Side-chain replacements in a minibinder against mycothiol acetyltransferase

The surface that the binder covered on mycothiol acetyltransferase, from Micrococcales, spanned a set of strands and the helices and loops around them. It offered nonpolar side chains for packing, a cluster of mixed charges, and backbone groups available for hydrogen bonding. All structures and binding outcomes described here were computed, not measured.

Target sequence, possibly one domain of the protein: MSAALIIRPVRPEEYEEAGRVTADAYLASYGDLSESYLSSLRDVEGRLREGDVLVATDQGGAILGSVWVAADGRPLSIDAQPGETDFRQLAVAPTARGRGVGEALTRHVIAVASTRGSHRVFMNSGPQMTGAHALYAKIGFRRLPEREHPIEVEPGRWIDLLAFGLDLDPASA

Starting sequence of the 82-residue minibinder: MSAFEELFRAFRRGELVYENPEFAREFRRLLRLMKRYANGEISEEEYRRRLEEARRLFRERFGYDLDEVLEAYRKYVLGGLA

The two are predicted to dock like this:
């Protein structure tokens, strides 16, 4: 399975496809997303100003998934800390589910973080993203309750902003 | 581009976090206040008072409308959850 997947940086001619795949994947998985949210998911060029966008492709070049990874020394989230590599917008096309795409992308992020000498991979997740949580646990991420806080998504409505981390072994760097 | 869109782009670019450590420190303090309120640890009256103090601080010290900052933060955070 993973031998059929290619993980690499997005190419300029792919920005629109990668953005569409990201938005479509989130819409299919979580529904009821605002156009503002979907628009931000489509904006690959904007993301590249603040980090790297990786894609997972099949042998024919079709984009099956994507992830936004922090640049070395510059976390994407105010919630991430120095010495951590964080990632955002892990997306798997609905038609590519069950093929190990999310795992391959996440393990590639781990490899990037390890090569840099980060002591941890960090990310925030939503409480409804239970499939992603299962993937993270399988890979070895743990919840970081001390890093979690509620966020008000609408007046009077709060959700828990979850945090996950994977500590990296300095000896394997 | 609206003030909201400028703040959203600044969050995305990391400008508020890495180029303004005082902003980041005060914003994290505000997030902790919101956590305490959401968890029932402080009254609504105390929360509103402290939130108004934060609005004044962000306007006077950083030149930002806190309500716009919070909306940009929510859009940025929620738009990127993994």
């Amino acid at each position: 399975m993973s031998a059929a997947l290619i993980i690499r940086p997005v190419r300029p001619e792919e920005y629109e496809e990668a953005g569409r795949v990201t938005a479509d994947a989130y819409l299919a998985s979580y529904g009821d997303l605002s156009e503002s949210y979907l628009s931000s998911l489509r904006d690959v060029e904007g993301r590249l100003r603040e980090g790297d966008v990786l894609v997972a492709t099949d042998q024919g070049g079709a984009i099956l998934g994507s992830v936004w990874v922090a640049a070395d020394g510059r976390p994407l989230s105010i919630d991430a800390q120095p010495g951590e590599t964080d990632f955002r917008q892990l997306a798997v096309a609905p038609t590519a589910r069950g093929r190990g795409v999310g795992e391959a992308l996440t393990r590639h992020v781990i490899a990037v973080a390890s090569t840099r000498g980060s002591h941890r991979v960090f990310m925030n997740s939503g409480p409804q993203m239970t499939g992603a949580h299962a993937l993270y646990a399988k890979i070895g991420f743990r919840r970081l309750p001390e890093r979690e806080h509620p966020i008000e998504v609408e007046p009077g409505r709060w959700i828990d902003l979850l945090a996950f981390g994977l500590d990296l072994d300095p000896a394997s760097a | 581009m609206s003030a909201f869109e400028e703040l959203f782009r600044a969050f995305r670019r990391g400008e508020l976090v890495y180029e303004n450590p005082e902003f980041a420190r005060e914003f994290r303090r505000l997030l902790r206040l919101m956590k305490r309120y959401a968890n029932g640890e402080i009254s609504e009256e105390e929360y509103r008072r402290r939130l108004e103090e934060a609005r004044r601080l962000f306007r006077e010290r950083f030149g930002y409308d806190l309500d716009e900052v919070l909306e940009a933060y929510r859009k940025y955070v929620l738009g990127g959850l993994a």

The binder's fifth helix and short tail lay against target residues including R88, Q89 and N124. Its third helix reached target I78, H149 and W158, while its first faced the charged patch around target D43, R49 and E50. Each candidate was made from the best design so far and compared with it.

The first candidate, F8L/K75R, left predicted affinity about unchanged. Binder F8 had rested against target S40, whereas the smaller leucine found no lasting partner. Binder K75 had formed a hydrogen bond to target S36, which arginine only grazed, and the salt bridge between binder R12 and target D43 also disappeared. These contacts seemed to contribute little on balance, and the starting design was retained.

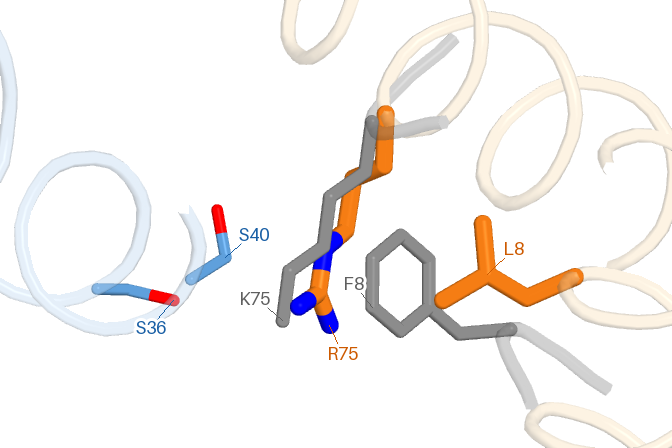
F8L and K75R beside target S36 and S40, with old side chains in gray, new ones in orange and target residues in blue. Throughout, dashed lines are the polar contacts of just the one model drawn; some don't hold up in repeat predictions, and the text doesn't count them.

The candidate M34Y/A82Y was inferior by the score and was set aside. Binder M34 had packed against target W158, and the terminal A82 had fitted against target F87 and M123 while its backbone bonded to N124 and Y136. The variant could not be placed reliably. A tyrosine may have been too large for the alanine's site, but the two replacements were not separated.

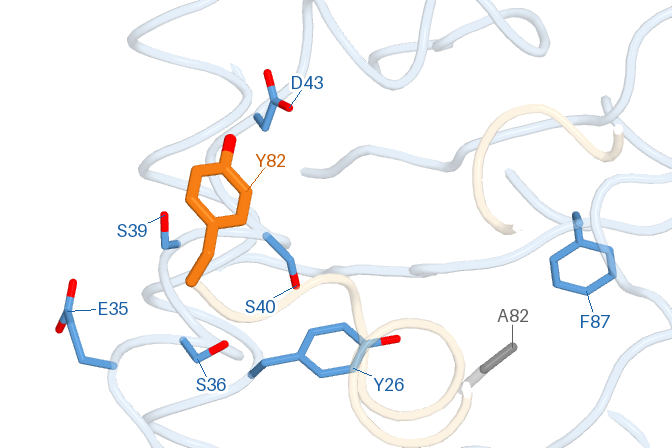
A82Y laid onto the earlier design's pose, with target residues including Y26, S36, S40 and F87.

With L31H, predicted affinity increased. Both leucine and histidine packed from the third helix against target H149, so the gain may have reflected a polar ring suiting that neighbor better than an aliphatic chain. Elsewhere, binder R12 exchanged its salt bridge to target D43 for one to E50, and binder L16 reached target I78. This candidate became the best design so far.

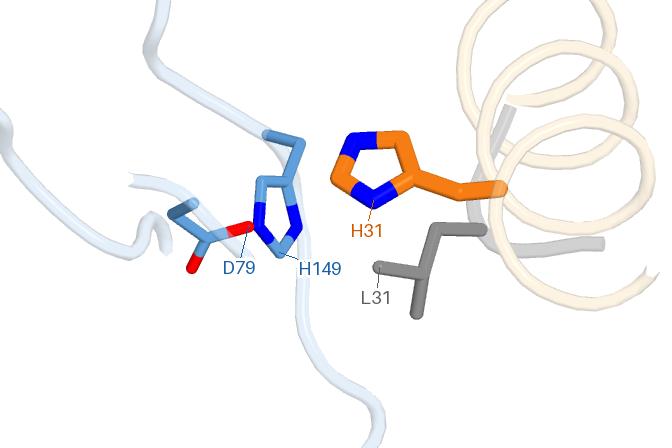
L31H with target D79 and H149.

Y73H/G80W was far inferior by the score and was discarded. In the binder's fifth helix, Y73 had hydrogen-bonded to target D79 and H149 and packed against H149 and I151, while G80 had shared a backbone hydrogen bond with target Q89. No dependable arrangement emerged for the variant. Histidine might have fallen short of the tyrosine's partners, or tryptophan might have crowded a close backbone approach.

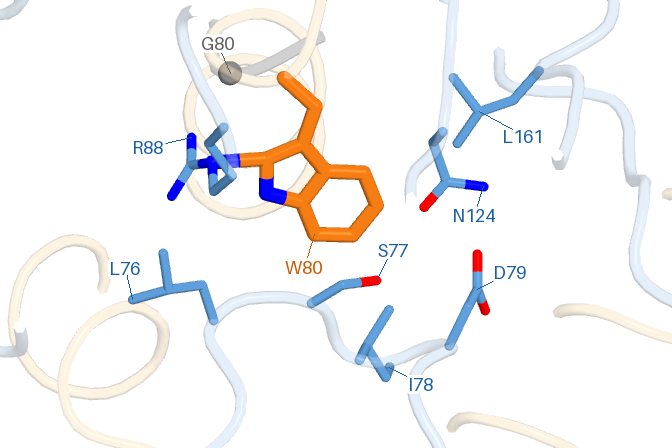
G80W amid target L76, S77, I78, D79, R88, N124 and L161.

For R12Y/Y73T, predicted affinity decreased sharply, and neither replacement was kept. The pair removed both the charge that joined binder R12 to target E50 and the long aromatic side chain that linked position 73 to target D79 and H149. Either loss could have mattered, but the modelled complex was too uncertain to show what the new residues did.

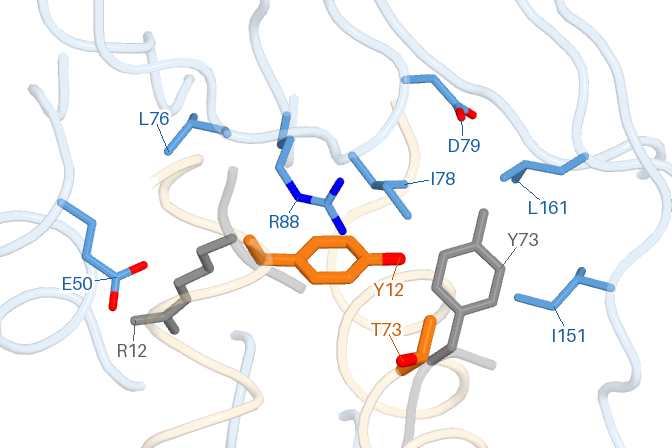
R12Y and Y73T with target residues including E50, I78, D79 and I151.

The candidate F11W/K35Y proved far inferior by the score and was dropped. Binder F11 had made a backbone hydrogen bond with target I78, and binder K35 had only brushed target E146, E148 and P150. The variant had no trustworthy placement, and those earlier contacts did not explain so large a decline.

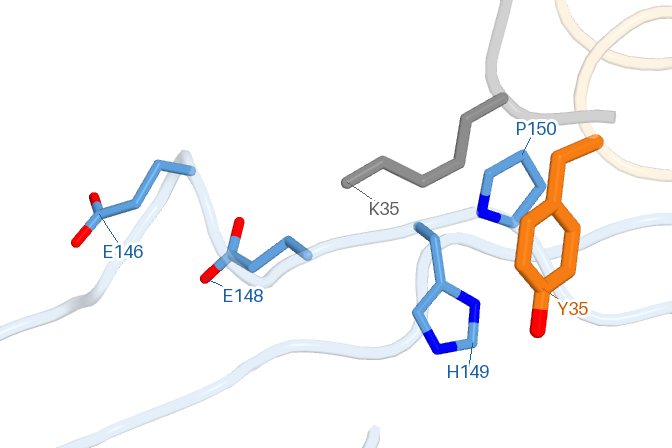
K35Y near target E146, E148, H149 and P150.

The single replacement Y18H decreased predicted affinity, so tyrosine stayed. From the second helix it had lain against target R74, whereas histidine held no steady contact in this candidate. Binder Y73 also lost its hydrogen bonds to target D79 and H149 and its packing against H149. The cost may therefore have included a shift in how the binder sat.

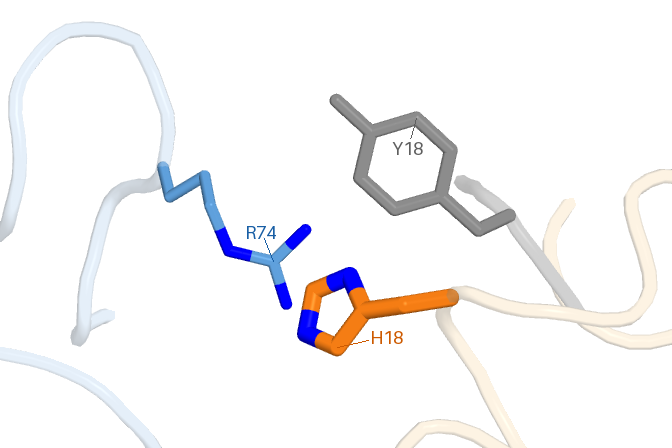
Y18H beside target R74.

A38V/Y76F was superior by the score, and both replacements were carried forward. In the third helix, valine preserved the alanine's contact with target P150 and also reached W158, a plausible benefit of slightly more nonpolar surface. In the fifth helix, phenylalanine gave up the tyrosine's hydrogen bond to the backbone of target L76 but packed against L76, S77 and R88, keeping its own backbone bond to R88. This comparison alone could not apportion the gain.

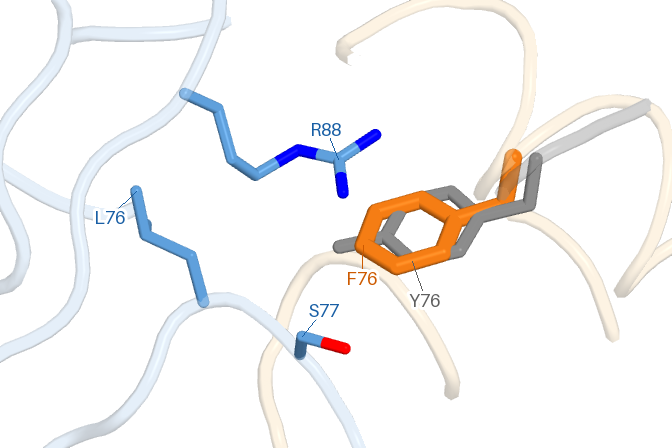
Y76F with target L76, S77 and R88.

When V17A/R74V was introduced, predicted affinity increased, giving a new best design so far. Alanine at binder position 17 still touched target I78. At binder position 74, arginine had contacted target I151 and V153, while valine contacted only V153, which binder L78 now met as well. Binder Y18 also gained contact with target R74. A compact nonpolar residue may have suited this hydrophobic strand better than a long charged one, although neither replacement was tested alone.

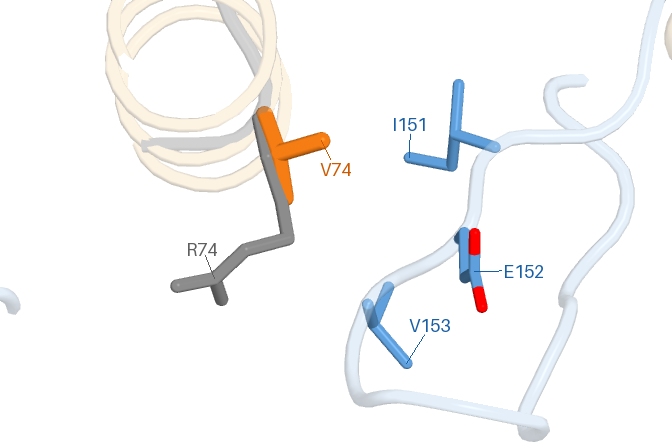
Binder R74V beside target I151, E152 and V153.

V38F made the design far inferior by the score, and valine was retained. Phenylalanine met the same target residues, P150 and W158, but distant contacts changed. Binder A17 left target I78 and binder Y18 left target R74, while binder R9 and R12 formed salt bridges to target E50. The larger ring probably displaced the binder in a way that the new charge pairs could not offset.

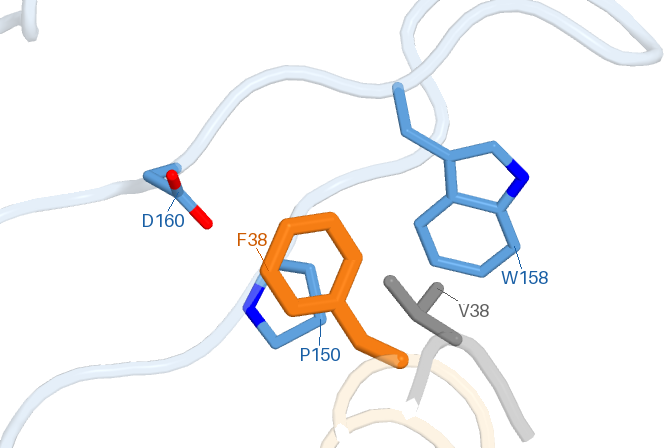
V38F with target P150, W158 and D160.

With Y18E, predicted affinity decreased greatly, and the replacement was rejected. Glutamate might have been expected to pair with target R74, against which the tyrosine had packed, but it merely skimmed target G73. Binder K35 also lost its hydrogen bond to the backbone of target E148. An opposite charge nearby was apparently no substitute for a ring lying against the arginine.

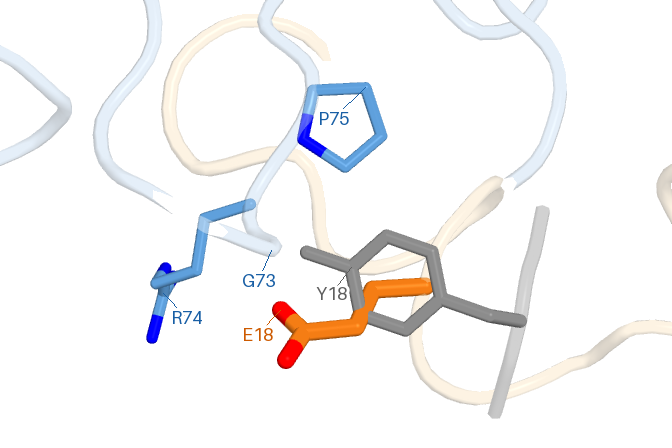
Y18E near target G73, R74 and P75.

The candidate Y18H/G79T was superior by the score and became the best design so far. Threonine kept the glycine's backbone hydrogen bond to target Q89 and added packing against target Y37 and L41, apparently filling unused space beside that helix. Histidine now lay against target R74 and P75 and bonded to the backbone of P75. Its earlier result as a single replacement made G79T the tempting explanation, but the surrounding sequence and the histidine's contacts had both changed, so the credit remained with the pair.

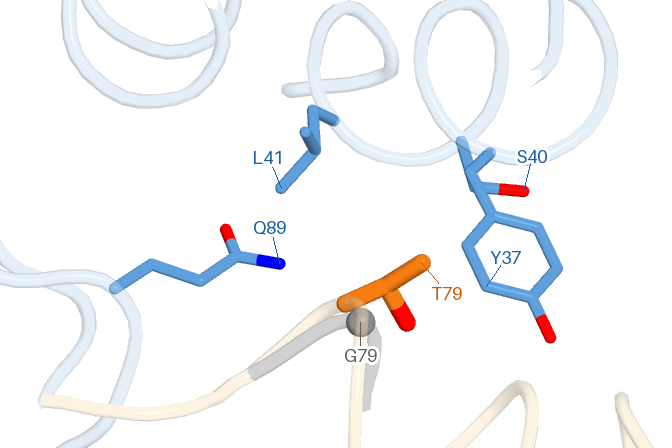
G79T beside target Y37, S40, L41 and Q89.

H31L/T79P brought a large decrease in predicted affinity and was not adopted. Leucine still touched target H149, and proline preserved the threonine's contacts with target Y37, L41 and Q89 while adding S40, so the local contacts explained little. The pair did, however, undo the favorable L31H and place proline, which lacks a backbone amide hydrogen, in the end of a helix. Either change could have contributed.

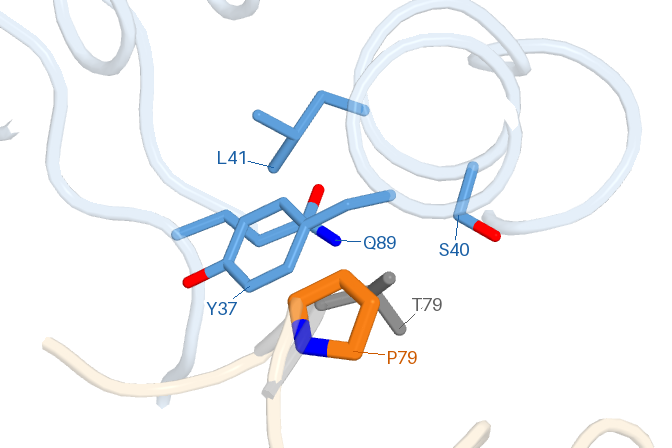
T79P with target Y37, S40, L41 and Q89.

After V38L/A82F, predicted affinity decreased steeply, and both replacements were left behind. Binder V38 had nestled against target P150 and W158, while A82 had met target F87 and M123 and bonded through its backbone to N124 and Y136. The variant settled into no reliable position. Both side chains had grown, and the earlier candidates containing V38F or A82Y had also fared poorly, so crowding at either site was plausible.

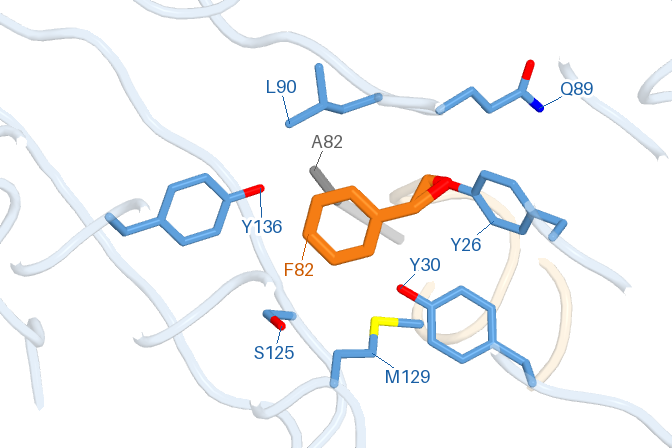
A82F with target Y26, Y30, Q89, L90, S125, M129 and Y136.

Y73E/V74L was far inferior by the score, and the best design so far stood. Leucine packed against target V153 just as valine had. Glutamate touched only target I151, abandoning the tyrosine's packing against I78, D79 and H149 and its hydrogen bonds to D79 and H149. Loss of that network seemed the likelier cause, consistent with the other candidates that replaced binder Y73, although each carried a second replacement.

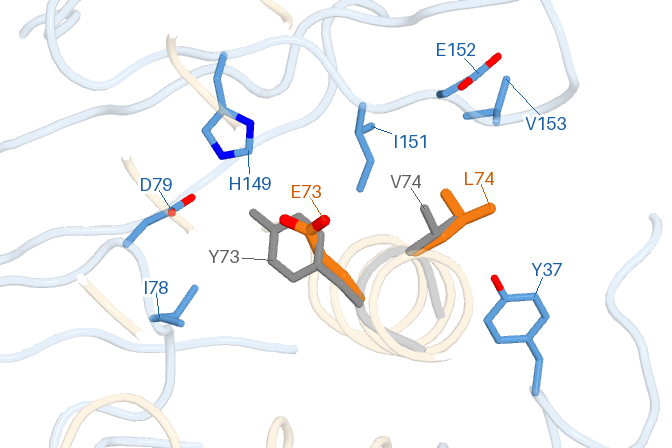
Y73E and V74L with target residues including I78, D79, H149, I151 and V153.

F76Y decreased predicted affinity, so phenylalanine remained. Tyrosine formed hydrogen bonds to target R88 and the backbone of L76 but lost the packing against S77. Elsewhere, the salt bridge from binder E19 to target R74 disappeared. The added bonds may not have repaid the cost of taking a hydroxyl group out of water, and the result suggested that Y76F had contributed to the earlier gain.

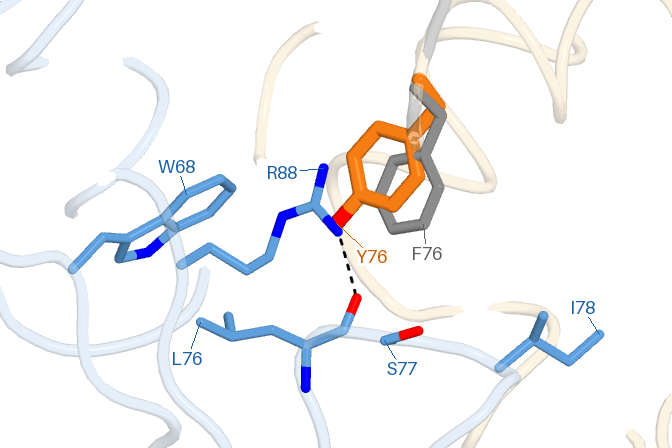
F76Y beside target W68, L76, S77, I78 and R88.

The candidate H18Y/F76H was inferior by the score and was not kept. Tyrosine at binder position 18 found no stable partner where histidine had engaged target R74 and P75. Histidine at position 76 touched target S77 and I78 and hydrogen-bonded to R88 and the backbone of I78, but it no longer packed against R88. A polar ring may again have suited this site less well, though the lost contacts at position 18 could equally have been responsible.

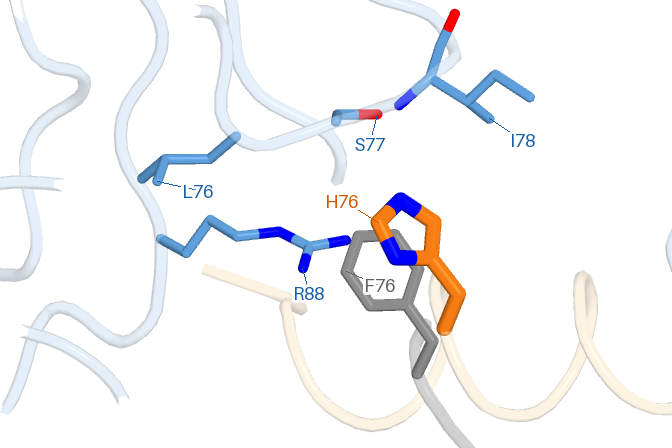
F76H with target L76, S77, I78 and R88.

The best design overall carried V17A/Y18H/L31H/A38V/R74V/Y76F/G79T. It was far superior to the starting design by the score, and its interface was predicted with confidence.

Final sequence: MSAFEELFRAFRRGELAHENPEFAREFRRLHRLMKRYVNGEISEEEYRRRLEEARRLFRERFGYDLDEVLEAYVKFVLTGLA

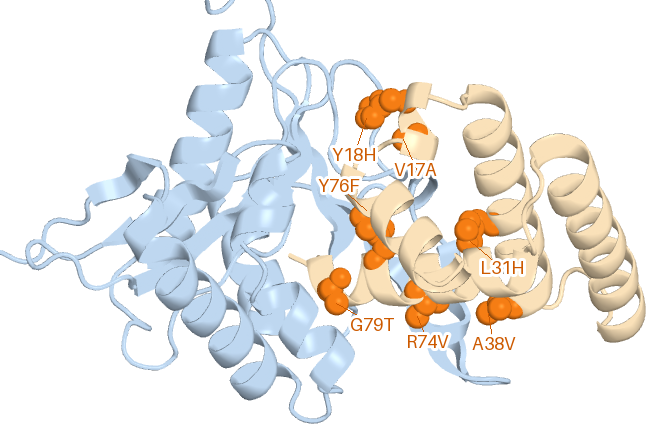
The whole final complex, with the target in pale blue, the binder in pale orange and the side chains that differ from the start as orange spheres.

The predictions favored a binder whose fifth helix and tail carried much of the interface. There they favored tyrosine at position 73 to bond with target D79 and H149, and phenylalanine at 76 against target S77 and R88. Valine at 74 beside target V153 and threonine at 79 beside target Y37 and L41 each belonged to a favorable pair. Binder G80 and A82 stayed small, with their backbones bonded to target Q89 and N124.

On the other helices, the predictions favored histidine at position 31 against target H149, a modest nonpolar side chain at 38 against target P150 and W158, and a ring at 18 that held contact with target R74. They argued against phenylalanine at 38, glutamate at 18 and a hydroxyl on the ring at 76. On the less direct evidence of paired replacements, they also argued against removing Y73, placing proline at 79, and adding bulk at 80 or 82.